# Design review: a nanobody against a Nitrospirota DUF2835 family protein

Target, a DUF2835 family protein (possibly one domain of it): MPEVRVFLDISAQEFLAYYQGRADAVLARANDGRTVQFPARVLRPFLTRQGIVGEFLIRFDEQQKFVAIQRLHEEAPPSRTSETS

Starting nanobody: QVQLQESGGGLVQAGGSLRLSCAASGRISSPLQMGWYRQAPGKEREFVATISEDGLTNYADSVKGRFTISRDNAKNTVYLQMNSLKPEDTAVYYCAARETIRGRNYVVLLTTGVYWGQGTQVTVSS

Backbone model:
């Protein structure tokens, strides 16, 4: 199943249109340069006080229709300098 | 209020080319995604192509490789270059504009602030 990775950093203020019922879809450039479009409503489970932030894996069917989105697991660094190898 | 004016439609033989234009005018208070939809008789209006203000494009599978969307932001005008036309491309082509919220690598498409042109006929004969 086709999959793309996209990083999103949508501020709470930028996502205010969603709270107002005005956001329909998001059109984004994926990490590999492809452009993908998906419904804005699928981002609701990921919304925090900081907006929508993180890297996401988005799946599409063979007809290029949206299937699923999930946040990719990333280790939260304890500080800037303590990455393990 | 945004007004859209299409031009460039007409009759062309299969295999030929046409270039559609759509100029936006009026009060433009946010970045616009602009694009083209088409409707053949007896069918639902279908997506053809869109382009964001910063150049993110999207195409229907049926037109990929044959149609190219572009824009001139100074003129608030979007273009659709249609090559290798087929009789199946025969339709009324509608320009559409949608208000957006622009981010770094994304655009949020709004449910409100959608505007349509009156359409231009494209007829591809065999």
């Amino acid at each position: 199943m086709p999959e793309v990775r996209v990083f999103l950093d949508i501020s709470a203020q930028e996502f205010l249109a969603y709270y107002q019922g005005r956001a329909d879809a998001v059109l984004a450039r994926a990490n590999d340069g492809r452009t993908v479009q998906f419904p804005a409503r699928v981002l609701r489970p990921f919304l925090t006080r900081q907006g929508i932030v993180g890297e996401f894996l988005i799946r599409f069917d063979e007809q290029q229709k949206f299937v699923a989105i999930q946040r990719l697991h990333e280790e939260a660094p304890p500080s800037r300098t303590s990455e393990t190898s | 209020q945004v007004q859209l004016q299409e031009s460039g439609g007409g009759l062309v033989q299969a295999g030929g080319s046409l270039r559609l234009s759509c100029a936006a005018s009026g009060r433009i208070s946010s970045p616009l995604q602009m694009g083209w939809y088409r409707q053949a008789p007896g069918k639902e209006r279908e997506f053809v192509a869109t382009i964001s203000e910063d150049g993110l494009t999207n195409y229907a599978d049926s037109v990929k490789g044959r149609f190219t969307i572009s824009r001139d932001n100074a003129k608030n005008t979007v273009y659709l270059q249609m090559n290798s036309l087929k009789p199946e491309d025969t339709a009324v082509y509608y320009c559409a504009a949608r208000e957006t919220i622009r981010g770094r690598n994304y655009v949020v498409l709004l449910t409100t602030g959608v505007y349509w042109g009156q359409g231009t006929q494209v007829t591809v004969s065999s």

The site centers on the target strand running from Asp24 to Arg29, the loop before it, and nearby Phe7, Asp9, Ile10 and Glu14. The binder's CDR3 pairs with that strand backbone to backbone, while CDR2 rests against target Leu27 and Arg29.

All structures and binding changes here come from computation, not experiment. Numbering is sequential along each chain rather than by an antibody scheme. Each candidate mutates the incumbent, the best binder so far, and is compared with it.

## Val107Leu

Binder Val107 forms a backbone hydrogen bond with target Leu27. Leucine is flagged as probably indistinguishable from the incumbent in predicted binding and is not kept. It preserves the bond and adds packing on Leu27, which suggests that the backbone matters most here.

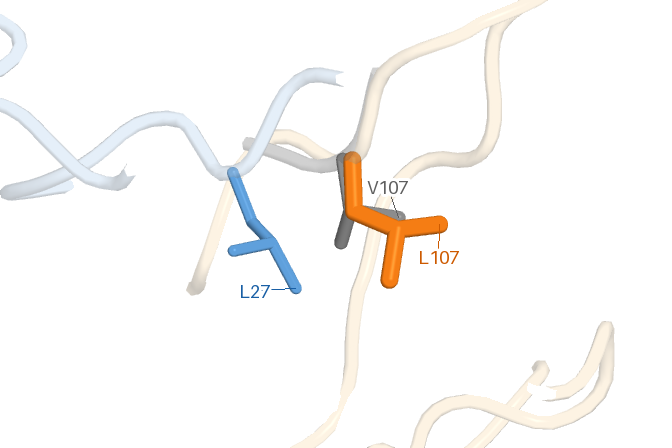
Val107Leu beside target Leu27, with the old side chain gray, the new one orange and the target blue. Dashes in these pictures mark polar contacts in a single prediction; only those that persist from model to model count as bonds in the text.

## Asn58Leu

Binder Asn58, in CDR2, only grazes target Gln37. In the model, leucine renders the binder stickier, and this candidate becomes the incumbent. Leu58 lies against target Leu27 and Thr35, and binder Thr57 gains a backbone hydrogen bond to Thr35. A nonpolar side chain probably covers this patch better than an amide.

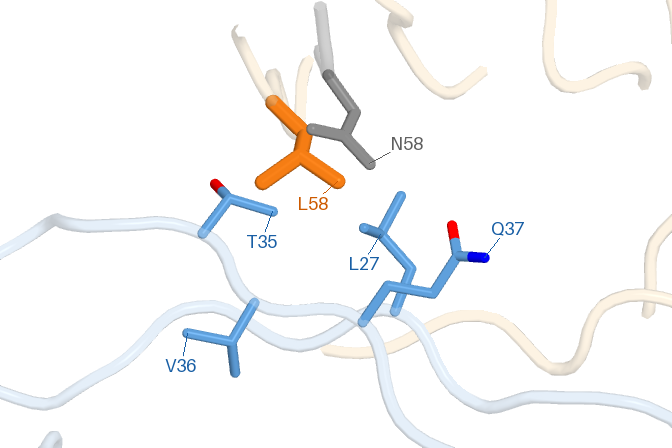
Asn58Leu with target Leu27, Thr35, Val36 and Gln37.

## Arg104Gly

In the incumbent, binder Arg104 makes only glancing contact with target Asp9. With glycine, the complex is predicted to hold as before, so arginine stays. Gly104 has no lasting target contact, implying that the arginine contributes little.

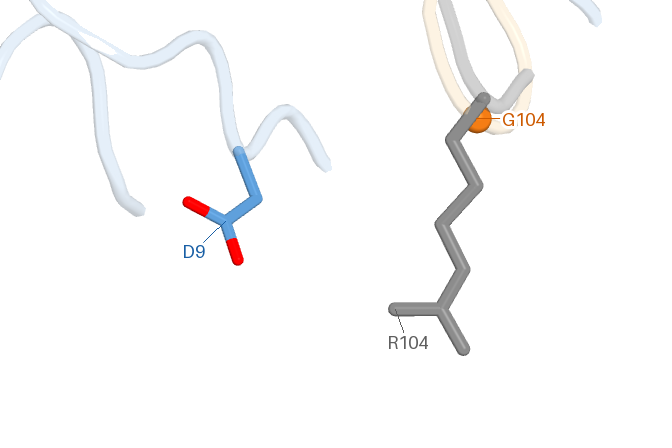
Arg104Gly beside target Asp9.

## Thr57Ile

Binder Thr57 has a backbone hydrogen bond to target Thr35. The prediction flags isoleucine as probably tighter, and it is carried forward. The bond persists, and neighboring binder Leu58 picks up target Gln37. Isoleucine may steady the local backbone, but its own contacts do not explain the gain.

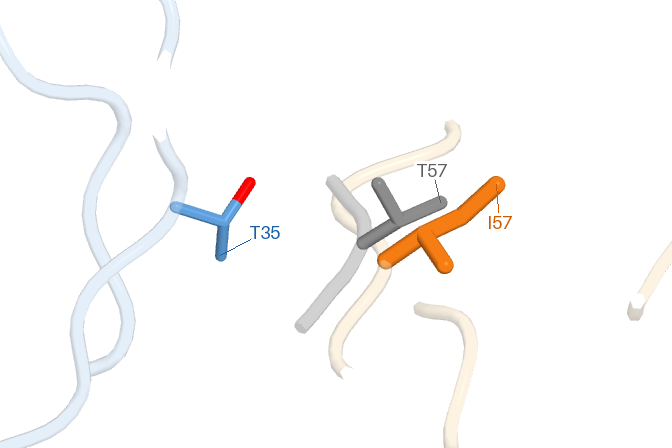
Thr57Ile beside target Thr35.

## Leu110Ile

Binder Leu110 leans on target Arg22. Isoleucine leaves the modelled binder less sticky and is dropped. It still meets Arg22, but binder Leu109 and Thr111 lose some packing, and binder Arg104 loses a salt bridge to target Asp9. Branching close to the backbone may shift CDR3.

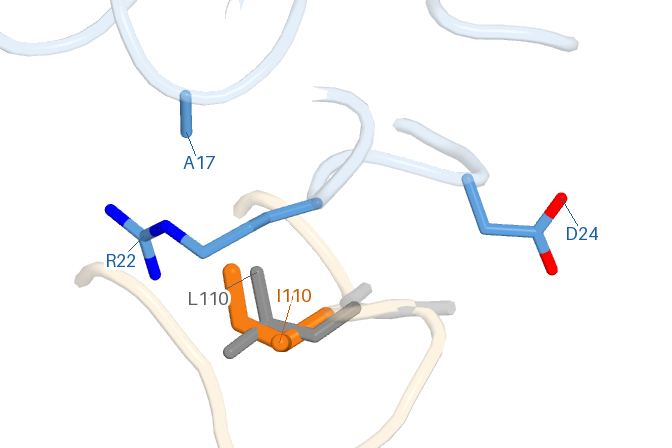
Leu110Ile with target Ala17, Arg22 and Asp24.

## Tyr106Met

Binder Tyr106 sits against target Ile10 and Ala28 and hydrogen-bonds to Glu14. After mutation to methionine, the computed complex is about as strong as before, and tyrosine remains. Met106 contacts target Leu8, Asp9, Ile10, Val26 and Ala28, so broader packing plausibly offsets the missing hydrogen bond.

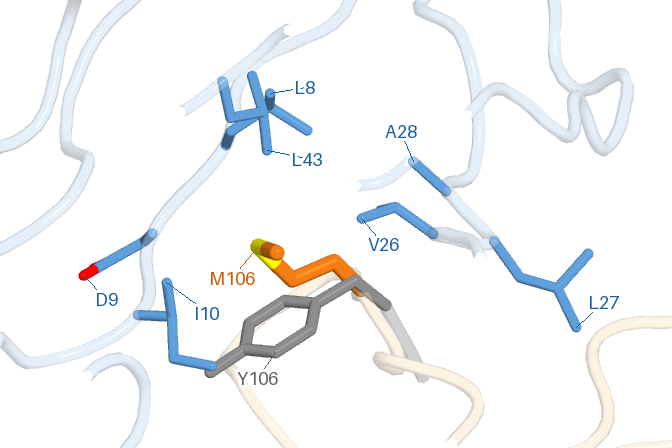
Tyr106Met among target Leu8, Asp9, Ile10, Val26 and Ala28.

## Asn105Val

Binder Asn105 hydrogen-bonds to the backbone of target Phe7 and pairs its own backbone with target Arg29. Valine is flagged as probably far looser in the prediction and is discarded. No reliable bound arrangement emerges, though valine's inability to make a side-chain hydrogen bond is a plausible cause.

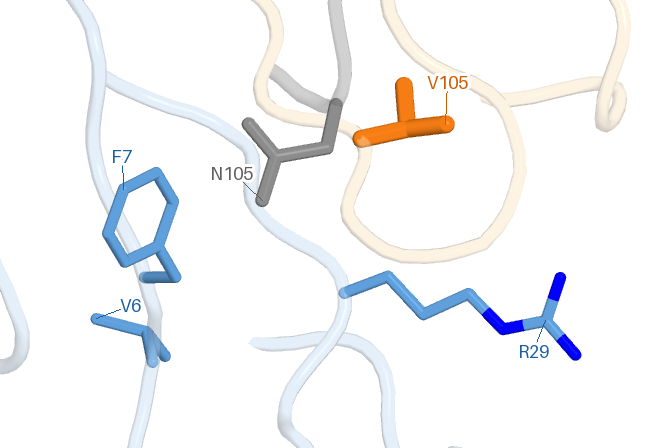
Asn105Val with target Val6, Phe7 and Arg29.

## Leu58Ile and Leu109Tyr

Binder Leu58 touches target Leu27, Thr35 and Gln37. Binder Leu109 pairs with the backbone of target Asp24 and Ala25 and rests on Ala25 and Gln37. Together, Leu58Ile and Leu109Tyr render the binder far less sticky in the model, and both leucines stay. The candidate cannot be placed on the target with confidence, and neither mutation can be blamed alone.

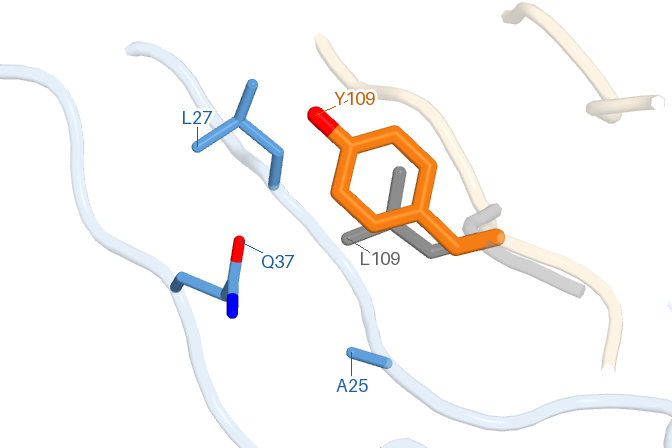
Leu109Tyr with target Ala25, Leu27 and Gln37.

## Thr111Arg

Binder Thr111 hydrogen-bonds to the backbone of target Gly21 and Arg22 and nestles along Arg22 to Asp24. With arginine, the complex is expected to hold much as before, so threonine stays. Arg111 keeps the backbone pairing with Arg22, bonds to the target's Ala23 backbone and forms a salt bridge with Asp24, probably compensating for threonine's lost contacts.

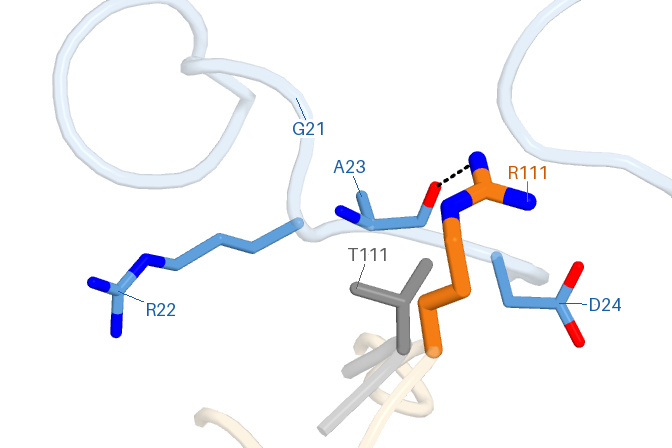
Thr111Arg with target Gly21, Arg22, Ala23 and Asp24.

## Gly55Gln

Binder Gly55 just brushes target Arg29. Glutamine registers as probably no different in predicted affinity and is not adopted. It makes a backbone hydrogen bond to Arg29, but the added side chain seems to find nothing useful.

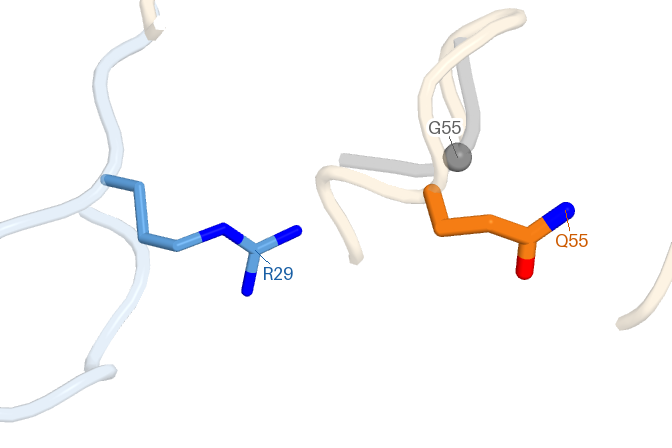
Gly55Gln beside target Arg29.

## Gln33Leu

Binder Gln33, in CDR1, scarcely reaches target Leu27 and Gln37. Leucine makes the modelled binder stickier and joins the incumbent. Leu33 settles onto Leu27, although binder Leu58 and Leu109 lose contact with Gln37. Burying the hydrophobic Leu27 is probably worth more than touching polar Gln37.

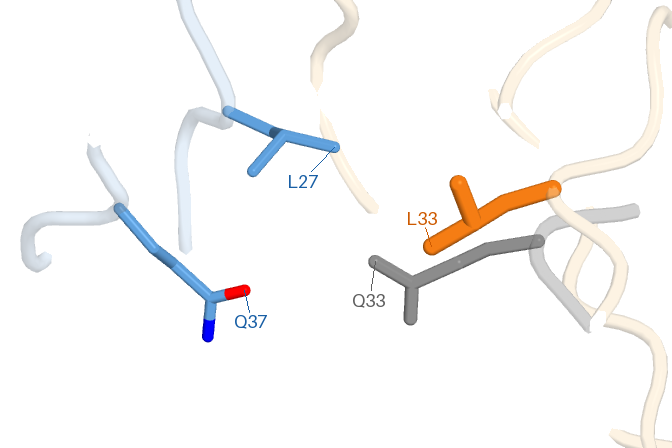
Gln33Leu with target Leu27 and Gln37.

## Ser30Arg and Val108Ile

Binder Ser30 has no consistent target contact, while binder Val108 skims target Ile10, Ala23, Ala25 and Val26. Owing to Ser30Arg and Val108Ile together, the predicted complex strengthens, and both are carried forward. Ile108 packs against target Glu14, whereas Arg30 lies near the similarly charged target Arg22. Added packing is the easier explanation, but no candidate separates the mutations.

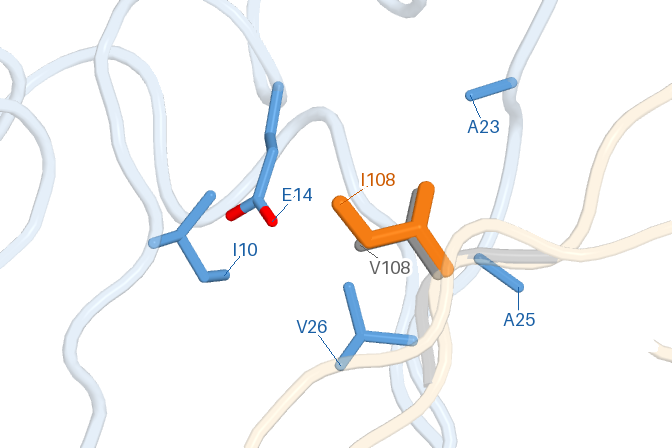
Val108Ile with target Ile10, Glu14, Ala23, Ala25 and Val26.

## Thr111Trp

Binder Thr111 still holds target Gly21 to Asp24 through hydrogen bonds and packing. The prediction flags tryptophan as probably much looser, and it is rejected. Trp111 only lies against target Arg22, with no hydrogen bonds. The rigid ring likely disrupts the backbone pairing that threonine and flexible arginine both preserve.

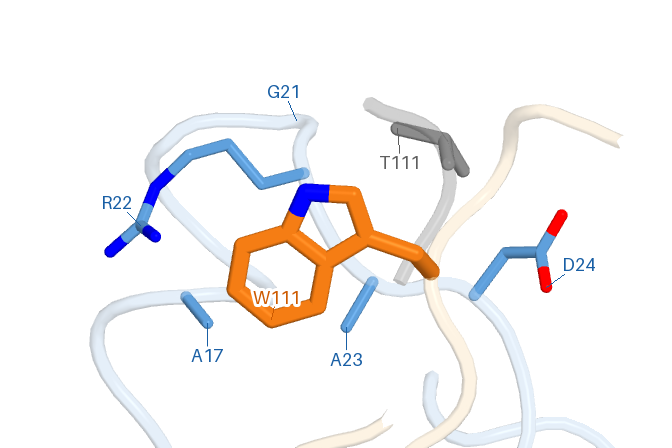
Thr111Trp with target Ala17 and Gly21 through Asp24.

## Leu110Tyr

Binder Leu110 now rests on target Ala23. In the model, tyrosine renders the binder less sticky, so leucine is retained. Tyr110 packs against and hydrogen-bonds to target Arg22, but the Ala23 contact goes, and binder Thr112 loses its packing on Arg22. As with isoleucine, the new shape may unsettle its neighbors.

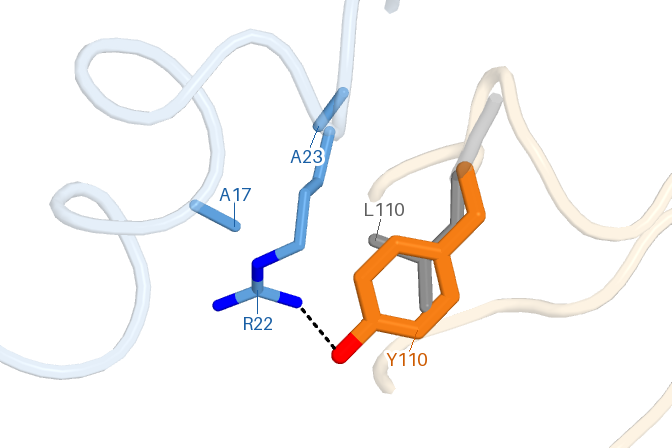
Leu110Tyr with target Ala17, Arg22 and Ala23.

## Asn105Trp

Binder Asn105 bridges the backbones of target Phe7 and Arg29 with hydrogen bonds. Owing to the tryptophan mutation, the computed complex weakens sharply, and the incumbent stands. Only the backbone pairing with Arg29 survives. Taken with the valine result, this suggests that the small amide's hydrogen bonds anchor CDR3.

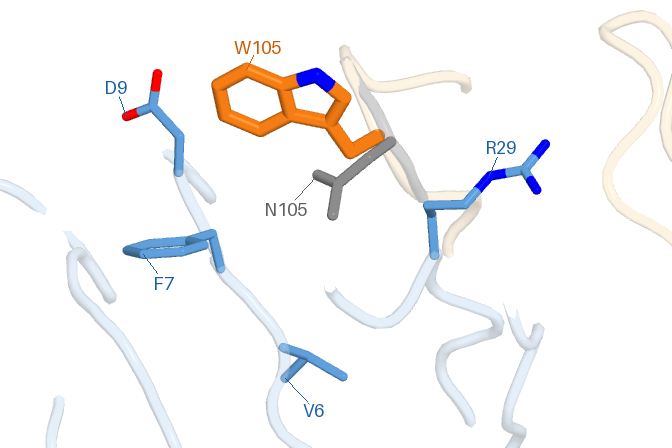
Asn105Trp with target Val6, Phe7, Asp9 and Arg29.

## Leu56Gln

Binder Leu56 covers target Leu27, Ala28 and Arg29. Glutamine is flagged as probably looser in predicted binding and is set aside. Gln56 touches target Ala28, Arg29 and Thr35 and bonds to the Arg29 backbone, but it leaves Leu27, and binder Gly55 loses its bond to Arg29. Reduced hydrophobic cover of Leu27 is a likely cost.

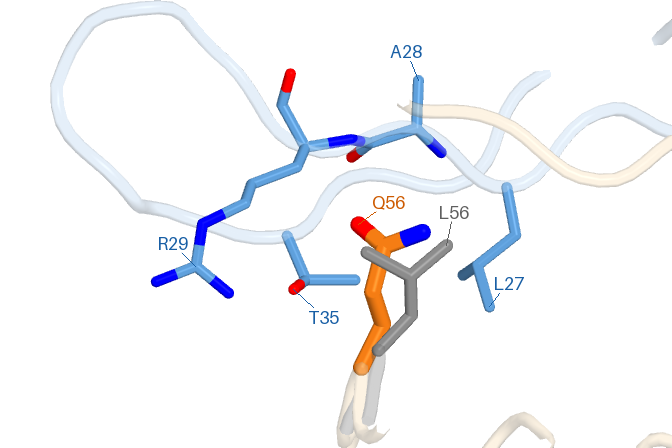
Leu56Gln with target Leu27, Ala28, Arg29 and Thr35.

## Tyr106Val

Binder Tyr106 lies across target Asp9, Ile10 and Ala28, hydrogen-bonding to Glu14 and the Asp9 backbone. Valine is predicted to make the binder less sticky and is not kept. Val106 reaches only target Ile10 and Val26, and binder Asn105 and Val107 also lose contacts. Unlike methionine, valine seems too short to replace the ring.

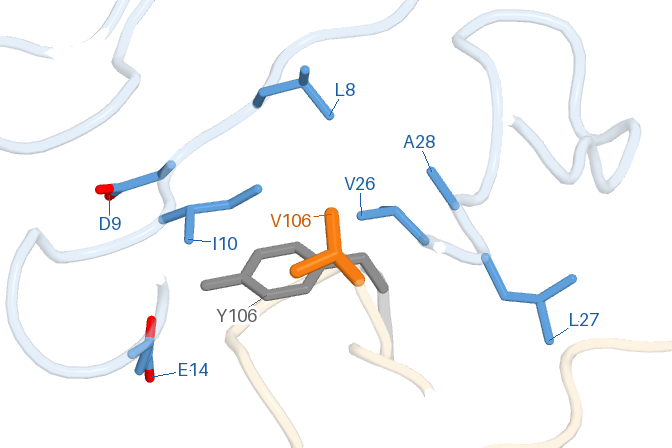
Tyr106Val among target Asp9, Ile10, Glu14, Val26 and Ala28.

## The final design

The best design combines Ser30Arg, Gln33Leu, Thr57Ile, Asn58Leu and Val108Ile. Its predicted binding is far better than that of the starting nanobody, and its interface is modelled with confidence.

Final sequence: QVQLQESGGGLVQAGGSLRLSCAASGRISRPLLMGWYRQAPGKEREFVATISEDGLILYADSVKGRFTISRDNAKNTVYLQMNSLKPEDTAVYYCAARETIRGRNYVILLTTGVYWGQGTQVTVSS

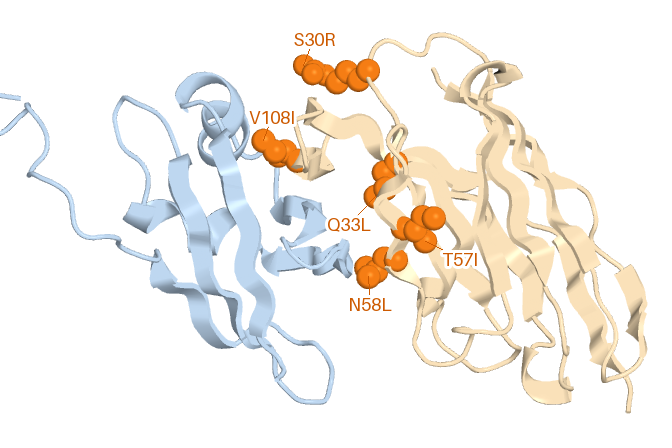
The final complex, with the target pale blue, the binder pale orange and side chains that differ from the start as orange spheres.

## What this target wants

The predictions favor a CDR3 that pairs its backbone with the target through binder positions 105, 107, 109 and 111. They prefer asparagine at 105, a long side chain such as tyrosine or methionine at 106, leucine at 110, and threonine or arginine at 111.

Around target Leu27, they favor nonpolar cover from leucines at binder positions 33, 56 and 58, with isoleucine alongside at 57. Binder Arg30 and Ile108 are supported only as a pair. The mutations tried at binder positions 55, 104 and 107 make little predicted difference.

The models argue most strongly against valine or tryptophan at binder position 105, tryptophan at 111, and Leu58Ile combined with Leu109Tyr. They also disfavor glutamine at 56, valine at 106, and isoleucine or tyrosine at 110.